The target is a site-specific integrase from Staphylococcus aureus.

Target sequence: MKVQRIEVENKPYPLYLLLDKEYQLIEPVMKFIKYLDNTGKSPNTIKAYCYHLKLLYEFMEQRGVILNDINFELLADFVGWLRYPSASNVIDLQSKKAIREETTVNTILNVVMSFLDYLSSI

Starting nanobody, numbered sequentially rather than by an antibody scheme: EVQLVESGGGLVQPGRSLTLSCAASGFIFGGNLNGWYRQAPGKQRELVAAITDDTINYADSVKGRFTISRDNAKNSIYLQMNSLRPEDTALYYCAAQKSTSGGDIRYWGQGTQVTVSS

The two are predicted to dock like this:
């Protein structure tokens, strides 16, 4: 997954889009970014949202699921994955704690929920 | 069968122009997301330009030099590349995608080489 900085015709500021593992645009994210820009979110906020949605799509790829599969159980798994992203689930009790703070995980989850809410409204 | 066929690549000197063309068969560009992508040796593939019915987007690195267009009557997309630089040297791909409820269906052309060298 890749976040790519872009220039939009007739806009004086950059925007950001998400490309999949085959380097094509992820259209649901592109639509959401257009919506965020049109409703006055700053470019820095949009950049952060794009990086948060990258994590969602990386999780989906690892689990072999698509956007329409997302439910409460998968979102709970996603939260766990954000804290402990190892696919092997091998935990060295002496070396590592959760890689993300609970507040950062909550911020990412809020962006993901906003994205899913947007998609359900259109 | 969907086919995307690029043409117009070649060897050019810095500062010159090229126009890339992509014709589709078995797929209609109008109403869908289409674009040009490129991959230089040892680099990740990147978006160059994307076009929908409503929007046009460009990579930051090609701002003001490249122009994407679509001719729905010819079912073709184009990339006008002006002020070419050695950094633009890459294999250029035409791409199209159609959104479905189960995800996107994605198509790639074979690519056309653009080499910018003195």
């Amino acid at each position: 997954m890749k976040v790519q900085r872009i220039e939009v015709e007739n806009k004086p500021y950059p925007l950001y889009l998400l490309l999949d593992k085959e380097y094509q645009l992820i259209e649901p994210v592109m639509k959401f970014i257009k919506y965020l820009d049109n409703t006055g979110k700053s470019p820095n906020t949009i950049k952060a949202y794009c990086y948060h949605l990258k994590l969602l799509y990386e999780f989906m790829e690892q689990r072999g699921v698509i956007l329409n599969d997302i439910n409460f159980e998968l979102l709970a798994d996603f939260v766990g994955w954000l804290r402990y992203p190892s696919a092997s689930n091998v935990i060295d009790l002496q070396s590592k704690k959760a890689i993300r703070e609970e507040t950062t995980v909550n911020t990412i989850l809020n962006v993901v929920m906003s994205f899913l809410d947007y998609l359900s409204s259109i | 069968e969907v086919q995307l066929v690029e043409s117009g690549g070649g060897l050019v000197q810095p500062g010159r122009s090229l126009t890339l063309s992509c014709a589709a068969s078995g797929f209609i560009f109008g109403g869908n997301l289409n674009g040009w992508y490129r991959q230089a040796p040892g680099k990740q593939r990147e978006l160059v330009a994307a076009i929908t019915d409503d929007t046009i987007n460009y990579a930051d690195s090609v701002k003001g030099r490249f122009t994407i267009s679509r001719d729905n009557a010819k079912n073709s997309i184009y990339l006008q590349m002006n002020s070419l630089r050695p950094e633009d040297t890459a294999l250029y791909y035409c791409a199209a995608q159609k959104s479905t409820s189960g995800g996107d269906i994605r198509y790639w052309g074979q690519g056309t080489q653009v080499t910018v060298s003195s």

All structures and outcomes here are computed predictions about the interface, and none has been checked by experiment.

## Design 1: R106→P

In the binder's CDR3, R106 forms a salt bridge with target D20 and lies against target Q24. What does R106→P do?

Result: Predicted binding is reduced, and no reliable pose emerges. Proline removes the positive charge and constrains the backbone, either of which could be responsible. The starting design remains the current lead.

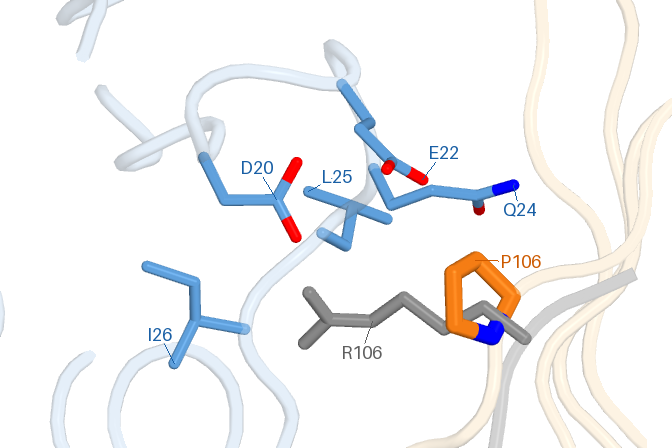
R106→P is shown near target D20 and Q24, with the old side chain gray, the new one orange and target residues blue. Only one of the repeated predictions is pictured each time, with dashes for its possible hydrogen bonds; the discussion ignores those that don't recur across predictions.

## Design 2: I56→Y and Y58→I

In CDR2, binder I56 grazes target V8 and E9, while binder Y58 shares a backbone-to-backbone hydrogen bond with target E7. How do I56→Y and Y58→I fare together?

Result: The modelled interface deteriorates, and the binder's placement is uncertain. Exchanging aromatic and branched side chains may disturb the backbone pairing, but neither edit can be singled out.

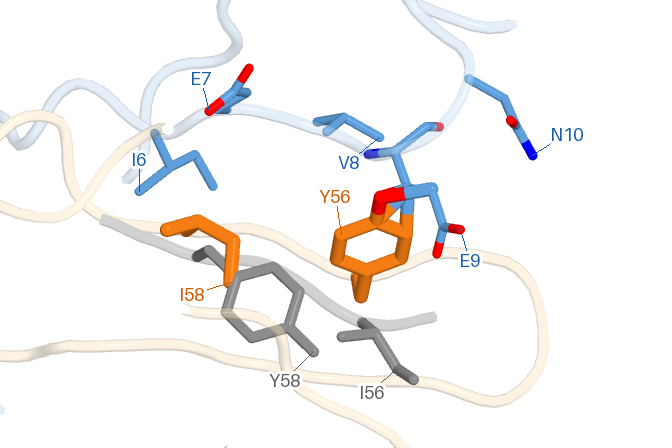
I56→Y and Y58→I are shown beside target E7, V8 and E9.

## Design 3: N57→D

Binder N57, also in CDR2, rests on I6 in a target strand. What follows from N57→D, which keeps the shape and adds a negative charge?

Result: Predicted affinity falls, with no dependable pose to inspect. A plausible cause is the cost of drawing a charged group out of water beside the nonpolar I6.

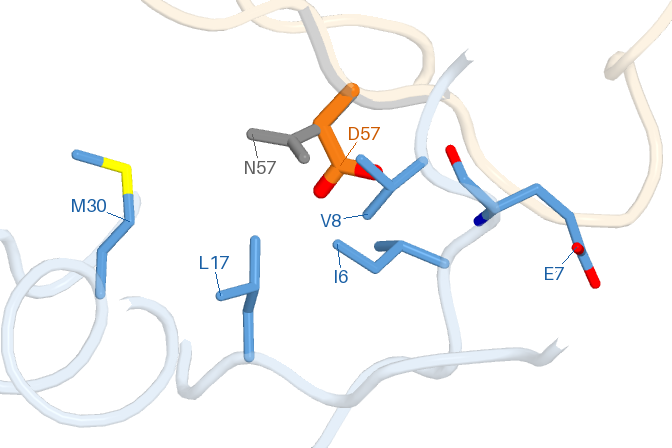
N57→D is overlaid on the earlier pose, near target I6, L17 and M30.

## Design 4: S99→Y and D104→M

In the binder's CDR3, S99 hydrogen-bonds to target E27, and D104 brushes target E27 and P28, both in a helix. What is the effect of S99→Y with D104→M?

Result: The design is inferior by the score, and its pose is unresolved. Tyrosine may be too large to reproduce serine's hydrogen bond, although the methionine could also contribute.

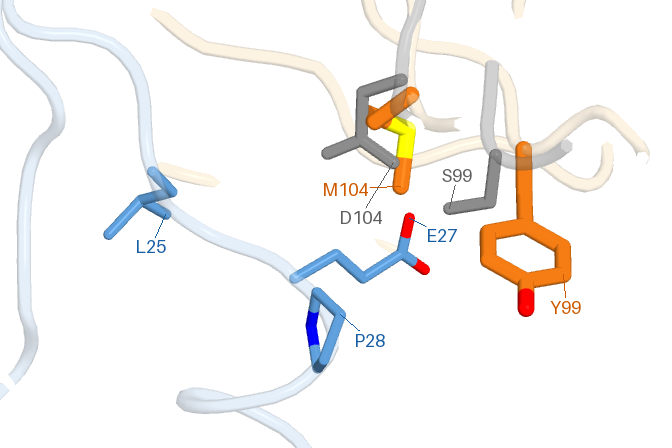
S99→Y and D104→M are laid onto the earlier pose beside target E27 and P28.

## Design 5: D104→I

Binder D104 makes only marginal contact with target P28 and with E27, which shares its negative charge. How does D104→I fare alone?

Result: It is expected to give a weaker binder, and cannot be placed with confidence. The sparse contacts of D104 do not explain this; perhaps aspartate supports the shape of CDR3.

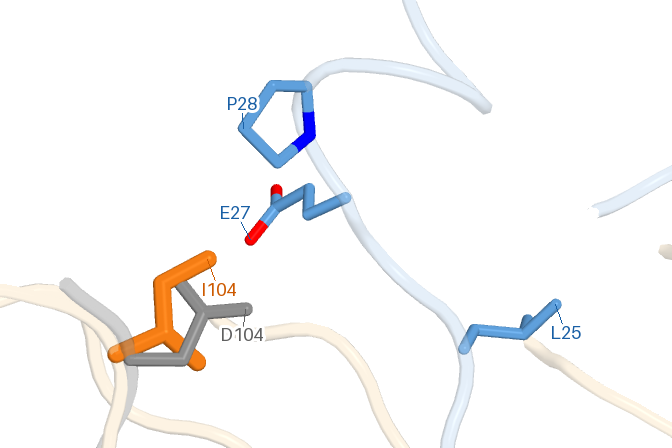
D104→I is superimposed on the earlier pose near target L25, E27 and P28.

## Design 6: Y58→N and A59→D

Binder Y58 pairs its backbone with target E7, and its CDR2 neighbour A59 lightly touches target Q4 and R5. What do Y58→N and A59→D change?

Result: Predicted binding is essentially unchanged, so the start remains the current lead. D59 meets target R5, I6 and E7, forming a salt bridge with R5 but approaching the like charge of E7. N58 loses the backbone bond, while binder T55 gains one with target E9 amid other shifts. Gains and losses appear to cancel.

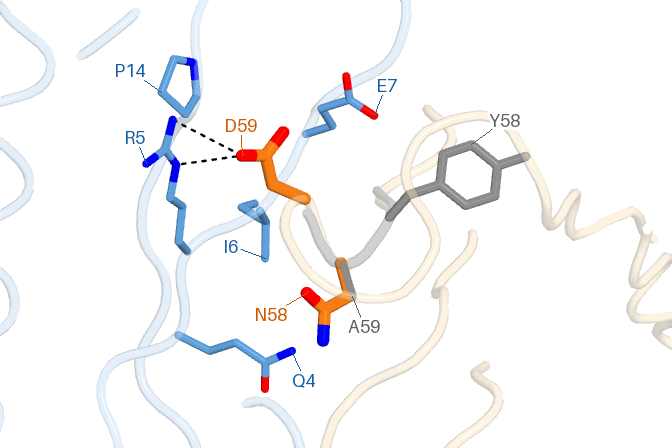
Y58→N and A59→D are shown with target Q4, R5, I6 and E7.

## Design 7: L33→S and R106→K

Binder L33, in CDR1, sits against target L25, E27 and M30, while binder R106 contacts target D20 and Q24. What happens with L33→S and R106→K?

Result: The modelled interface improves, and both edits enter the current lead. K106 keeps the D20 salt bridge and Q24 contact. S33 still touches L25, and its backbone hydrogen-bonds to E27. Binder N32 and T52 now reach target E27 and M30 respectively, and binder I56 pairs backbones with target E9. This resettling may explain the gain, though the edits' shares are unknown.

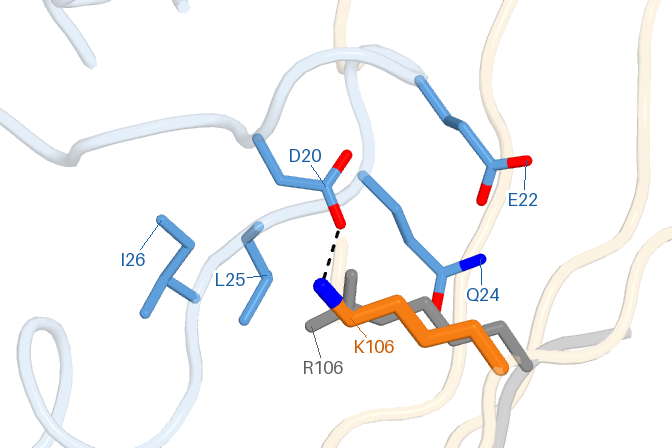
R106→K is shown beside target D20 and Q24.

## Design 8: Q97→R

Binder Q97, in CDR3, lies against target Q24 and hydrogen-bonds to it and to the backbone of target L25. How does Q97→R compare?

Result: Predicted affinity falls sharply. R97 keeps the L25 bond and adds a salt bridge with target D20, but loses Q24. Also lost are binder D54's salt bridge with target K34 and the new contacts of binder N32 and I56. The longer side chain may shift the binder at the expense of its other loops.

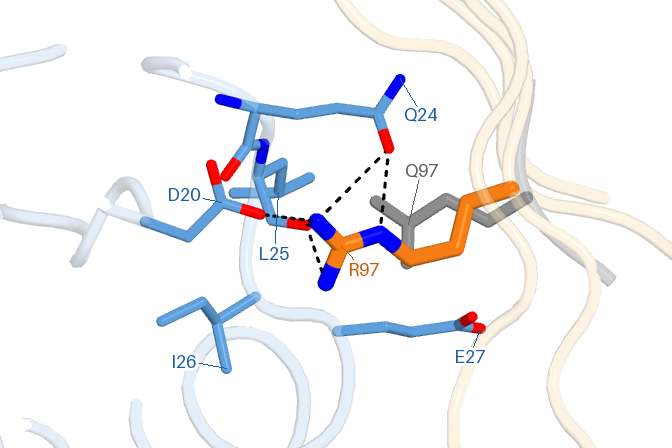
Q97→R is shown among target D20, Q24 and L25.

## Design 9: Y107→S

Binder Y107, in CDR3, hydrogen-bonds to target Q24 through its own backbone. What comes of Y107→S?

Result: The design is far inferior by the score and has no trustworthy pose. Serine offers the same backbone groups, so the ring may be needed to hold this part of the binder in shape.

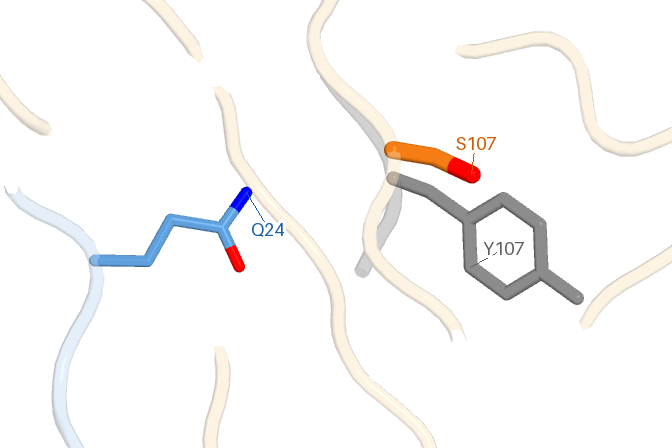
Y107→S is shown next to target Q24.

## Design 10: T55→Y

Binder T55, in CDR2, only just reaches K34 on a target helix. What does the larger side chain of T55→Y bring?

Result: Predicted binding is greatly reduced, and the pose becomes uncertain. The ring may crowd the target or distort CDR2, since a light contact need not mean there is spare room.

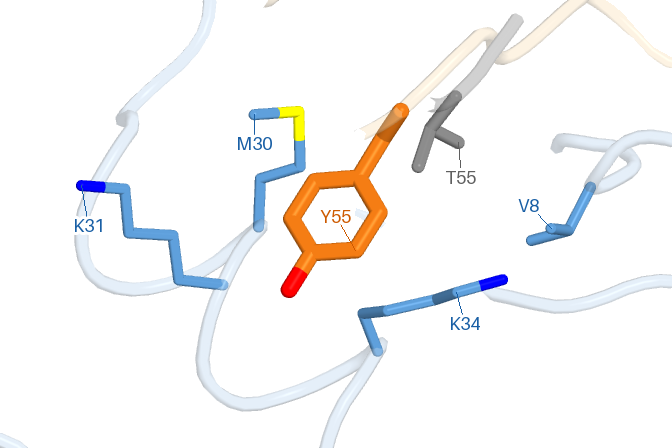
T55→Y is shown near target M30, K31 and K34.

## Design 11: S101→A and K106→A

In CDR3, the backbone of binder S101 hydrogen-bonds to target N68, while binder K106 pairs with target D20 and touches Q24. How do S101→A and K106→A fare?

Result: This is expected to be a much weaker binder, with no reliable placement. Alanine cannot form the D20 salt bridge, a likely cost that fits the proline result, though S101→A may share the blame.

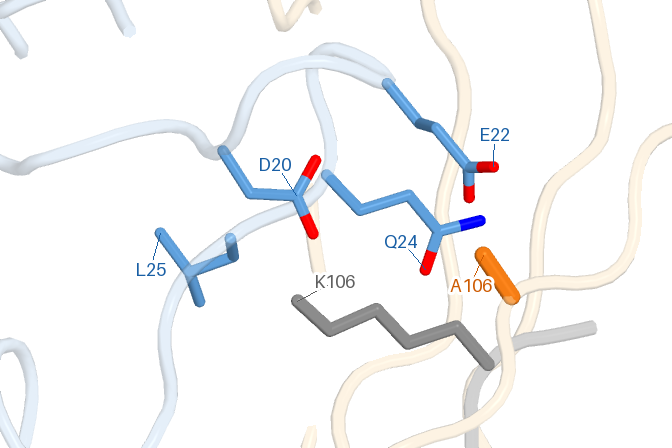
K106→A is shown with target D20 and Q24.

## Design 12: S33→L and N57→I

Binder S33 touches target L25 and bonds through its backbone to target E27; binder N57 rests on target I6. What do S33→L, a return to the starting residue, and N57→I do together?

Result: Predicted affinity rises, and this design becomes the current lead. L33 again covers target L25, E27 and M30, while I57 extends from I6 to target L17 and M30. Binder A96 and S99 gain hydrogen bonds to target Q24 and E27 respectively. Fuller burial of nonpolar surface probably helps, but neither edit is tested alone.

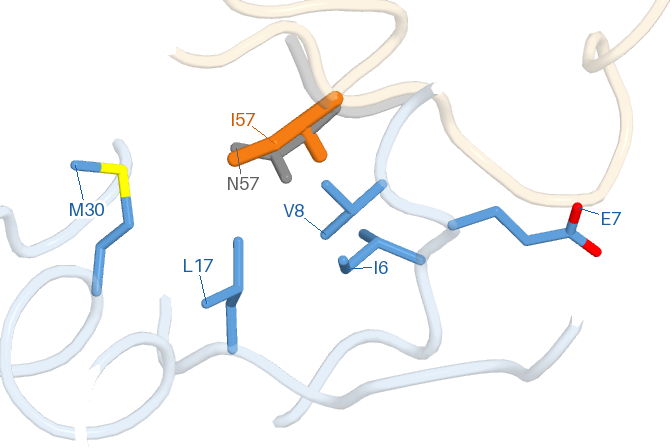
N57→I is shown against target I6, L17 and M30.

## Design 13: Y58→N and A96→S

Binder Y58 and A96, the latter in CDR3, make backbone hydrogen bonds to target E7 and Q24 respectively. What follows from Y58→N with A96→S?

Result: The modelled interface deteriorates. N58 keeps the E7 bond, but S96 loses its bond and merely skims Q24. That loss may matter, as may removing the ring at 58.

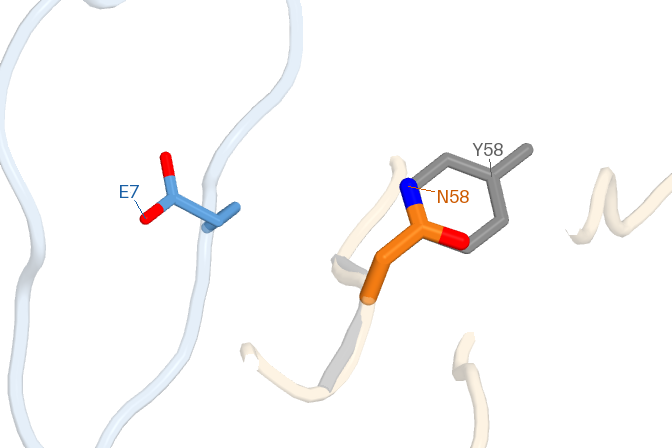
Y58→N is shown beside target E7.

## Design 14: A96→H

Binder A96 bonds to target Q24 through its backbone and has only a methyl side chain. What is the effect of A96→H?

Result: Predicted binding is reduced by a wide margin. H96 holds no consistent contact with the target. Since serine also loses the bond, a small nonpolar residue may best position this backbone.

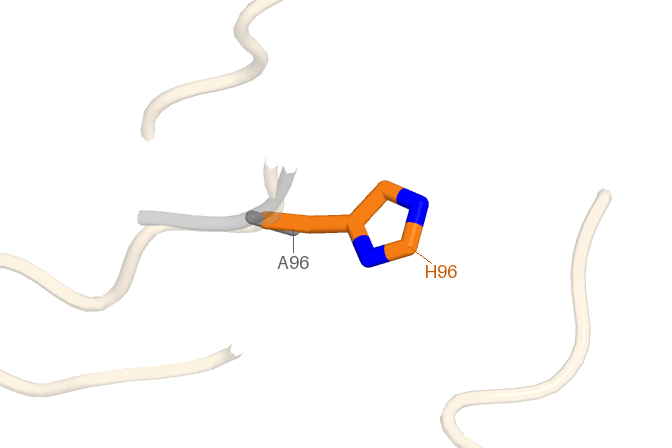
A96→H is shown with no target residue near enough to draw.

## Design 15: Y58→E and S101→L

Binder Y58 and S101 use their backbones to bond to target E7 and N68 respectively. Do Y58→E and S101→L make a difference?

Result: The design is inferior by the score. Both bonds survive, so the contacts leave this unexplained. Glutamate near the acidic E7, or an exposed leucine, could be unfavorable.

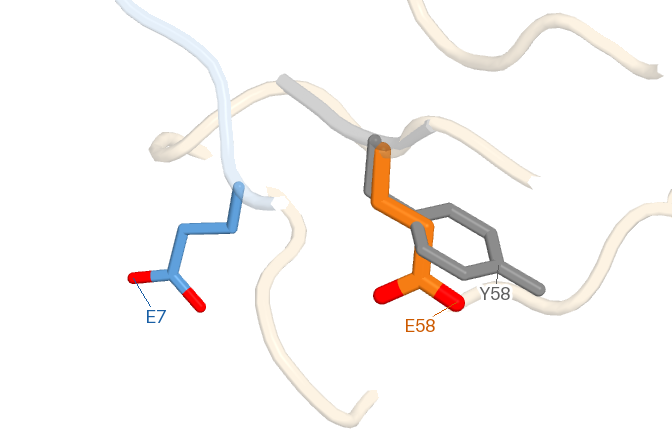
Y58→E is shown next to target E7.

## Design 16: T55→G and S101→G

In the current lead, binder T55 hydrogen-bonds to target K34, and the backbone of binder S101 to target N68. What happens with T55→G and S101→G?

Result: Predicted affinity falls. Both bonds give way to glancing contacts, and binder D54 loses its salt bridge with K34. Glycine removes the hydroxyl groups and probably loosens both loops.

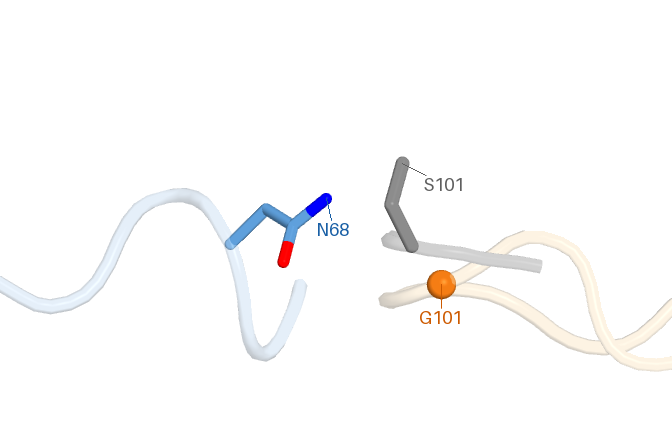
S101→G is shown near target N68.

## Design 17: A59→L

Binder A59 sits at the fringe of target Q4 and R5. How does the bulkier A59→L fare?

Result: Predicted binding is improved, and the edit joins the current lead. L59 itself still only grazes Q4 and R5. However, binder Y58 and K63 now lie against target E9, and K63 hydrogen-bonds to the backbone of target V8. The benefit seems indirect, perhaps from settling this stretch of the binder along the target strand.

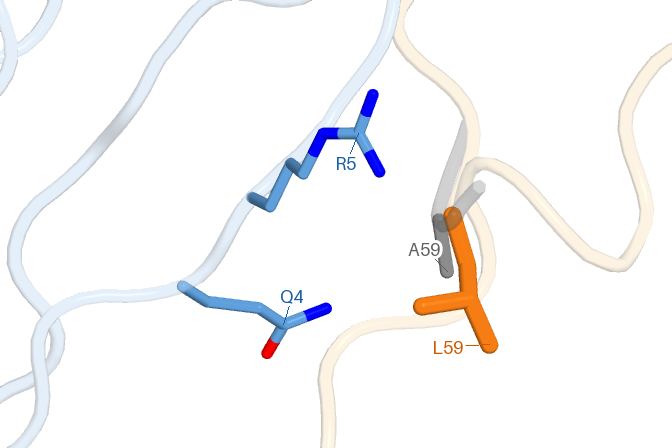
A59→L is shown beside target Q4 and R5.

## What the target wants

Design 17 is the best overall and is far superior to the start by the score, with a confidently modelled interface. It carries N57→I, A59→L and R106→K, with position 33 back at leucine.

Final sequence: EVQLVESGGGLVQPGRSLTLSCAASGFIFGGNLNGWYRQAPGKQRELVAAITDDTIIYLDSVKGRFTISRDNAKNSIYLQMNSLRPEDTALYYCAAQKSTSGGDIKYWGQGTQVTVSS

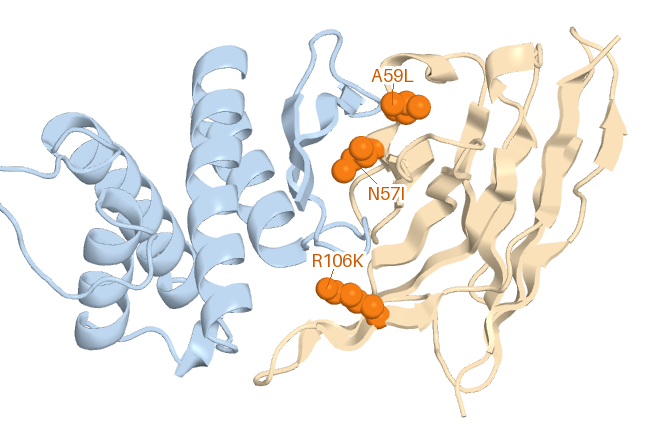
The final complex has the target in pale blue, the binder in pale orange and side chains that differ from the start as orange spheres.

The predictions favor nonpolar side chains at binder 33 and 57, over target M30 and, for 57, I6 and L17. They also favor leucine at 59, beside the backbone pairing of binder I56 and Y58 with target E9 and E7. The framework takes part too: binder Y37, Q44, R45 and W108 gather around target Y23 and Q24.

Around these contacts, the models favor complementary charges, pairing binder D54, D60, K63 and K106 with target K34, R5, E7 and D20 respectively. They prefer small polar residues at binder 55, 99 and 101, although the evidence for the last two comes only from paired edits. Binder A96, Q97, D104 and Y107 are best retained.

The predictions argue against bulky rings at 55 or 96, a negative charge at 57, arginine at 97 and loss of the positive charge at 106. They also suggest care with residues that meet the target only through their backbone, because their side chains may be what holds that backbone in place.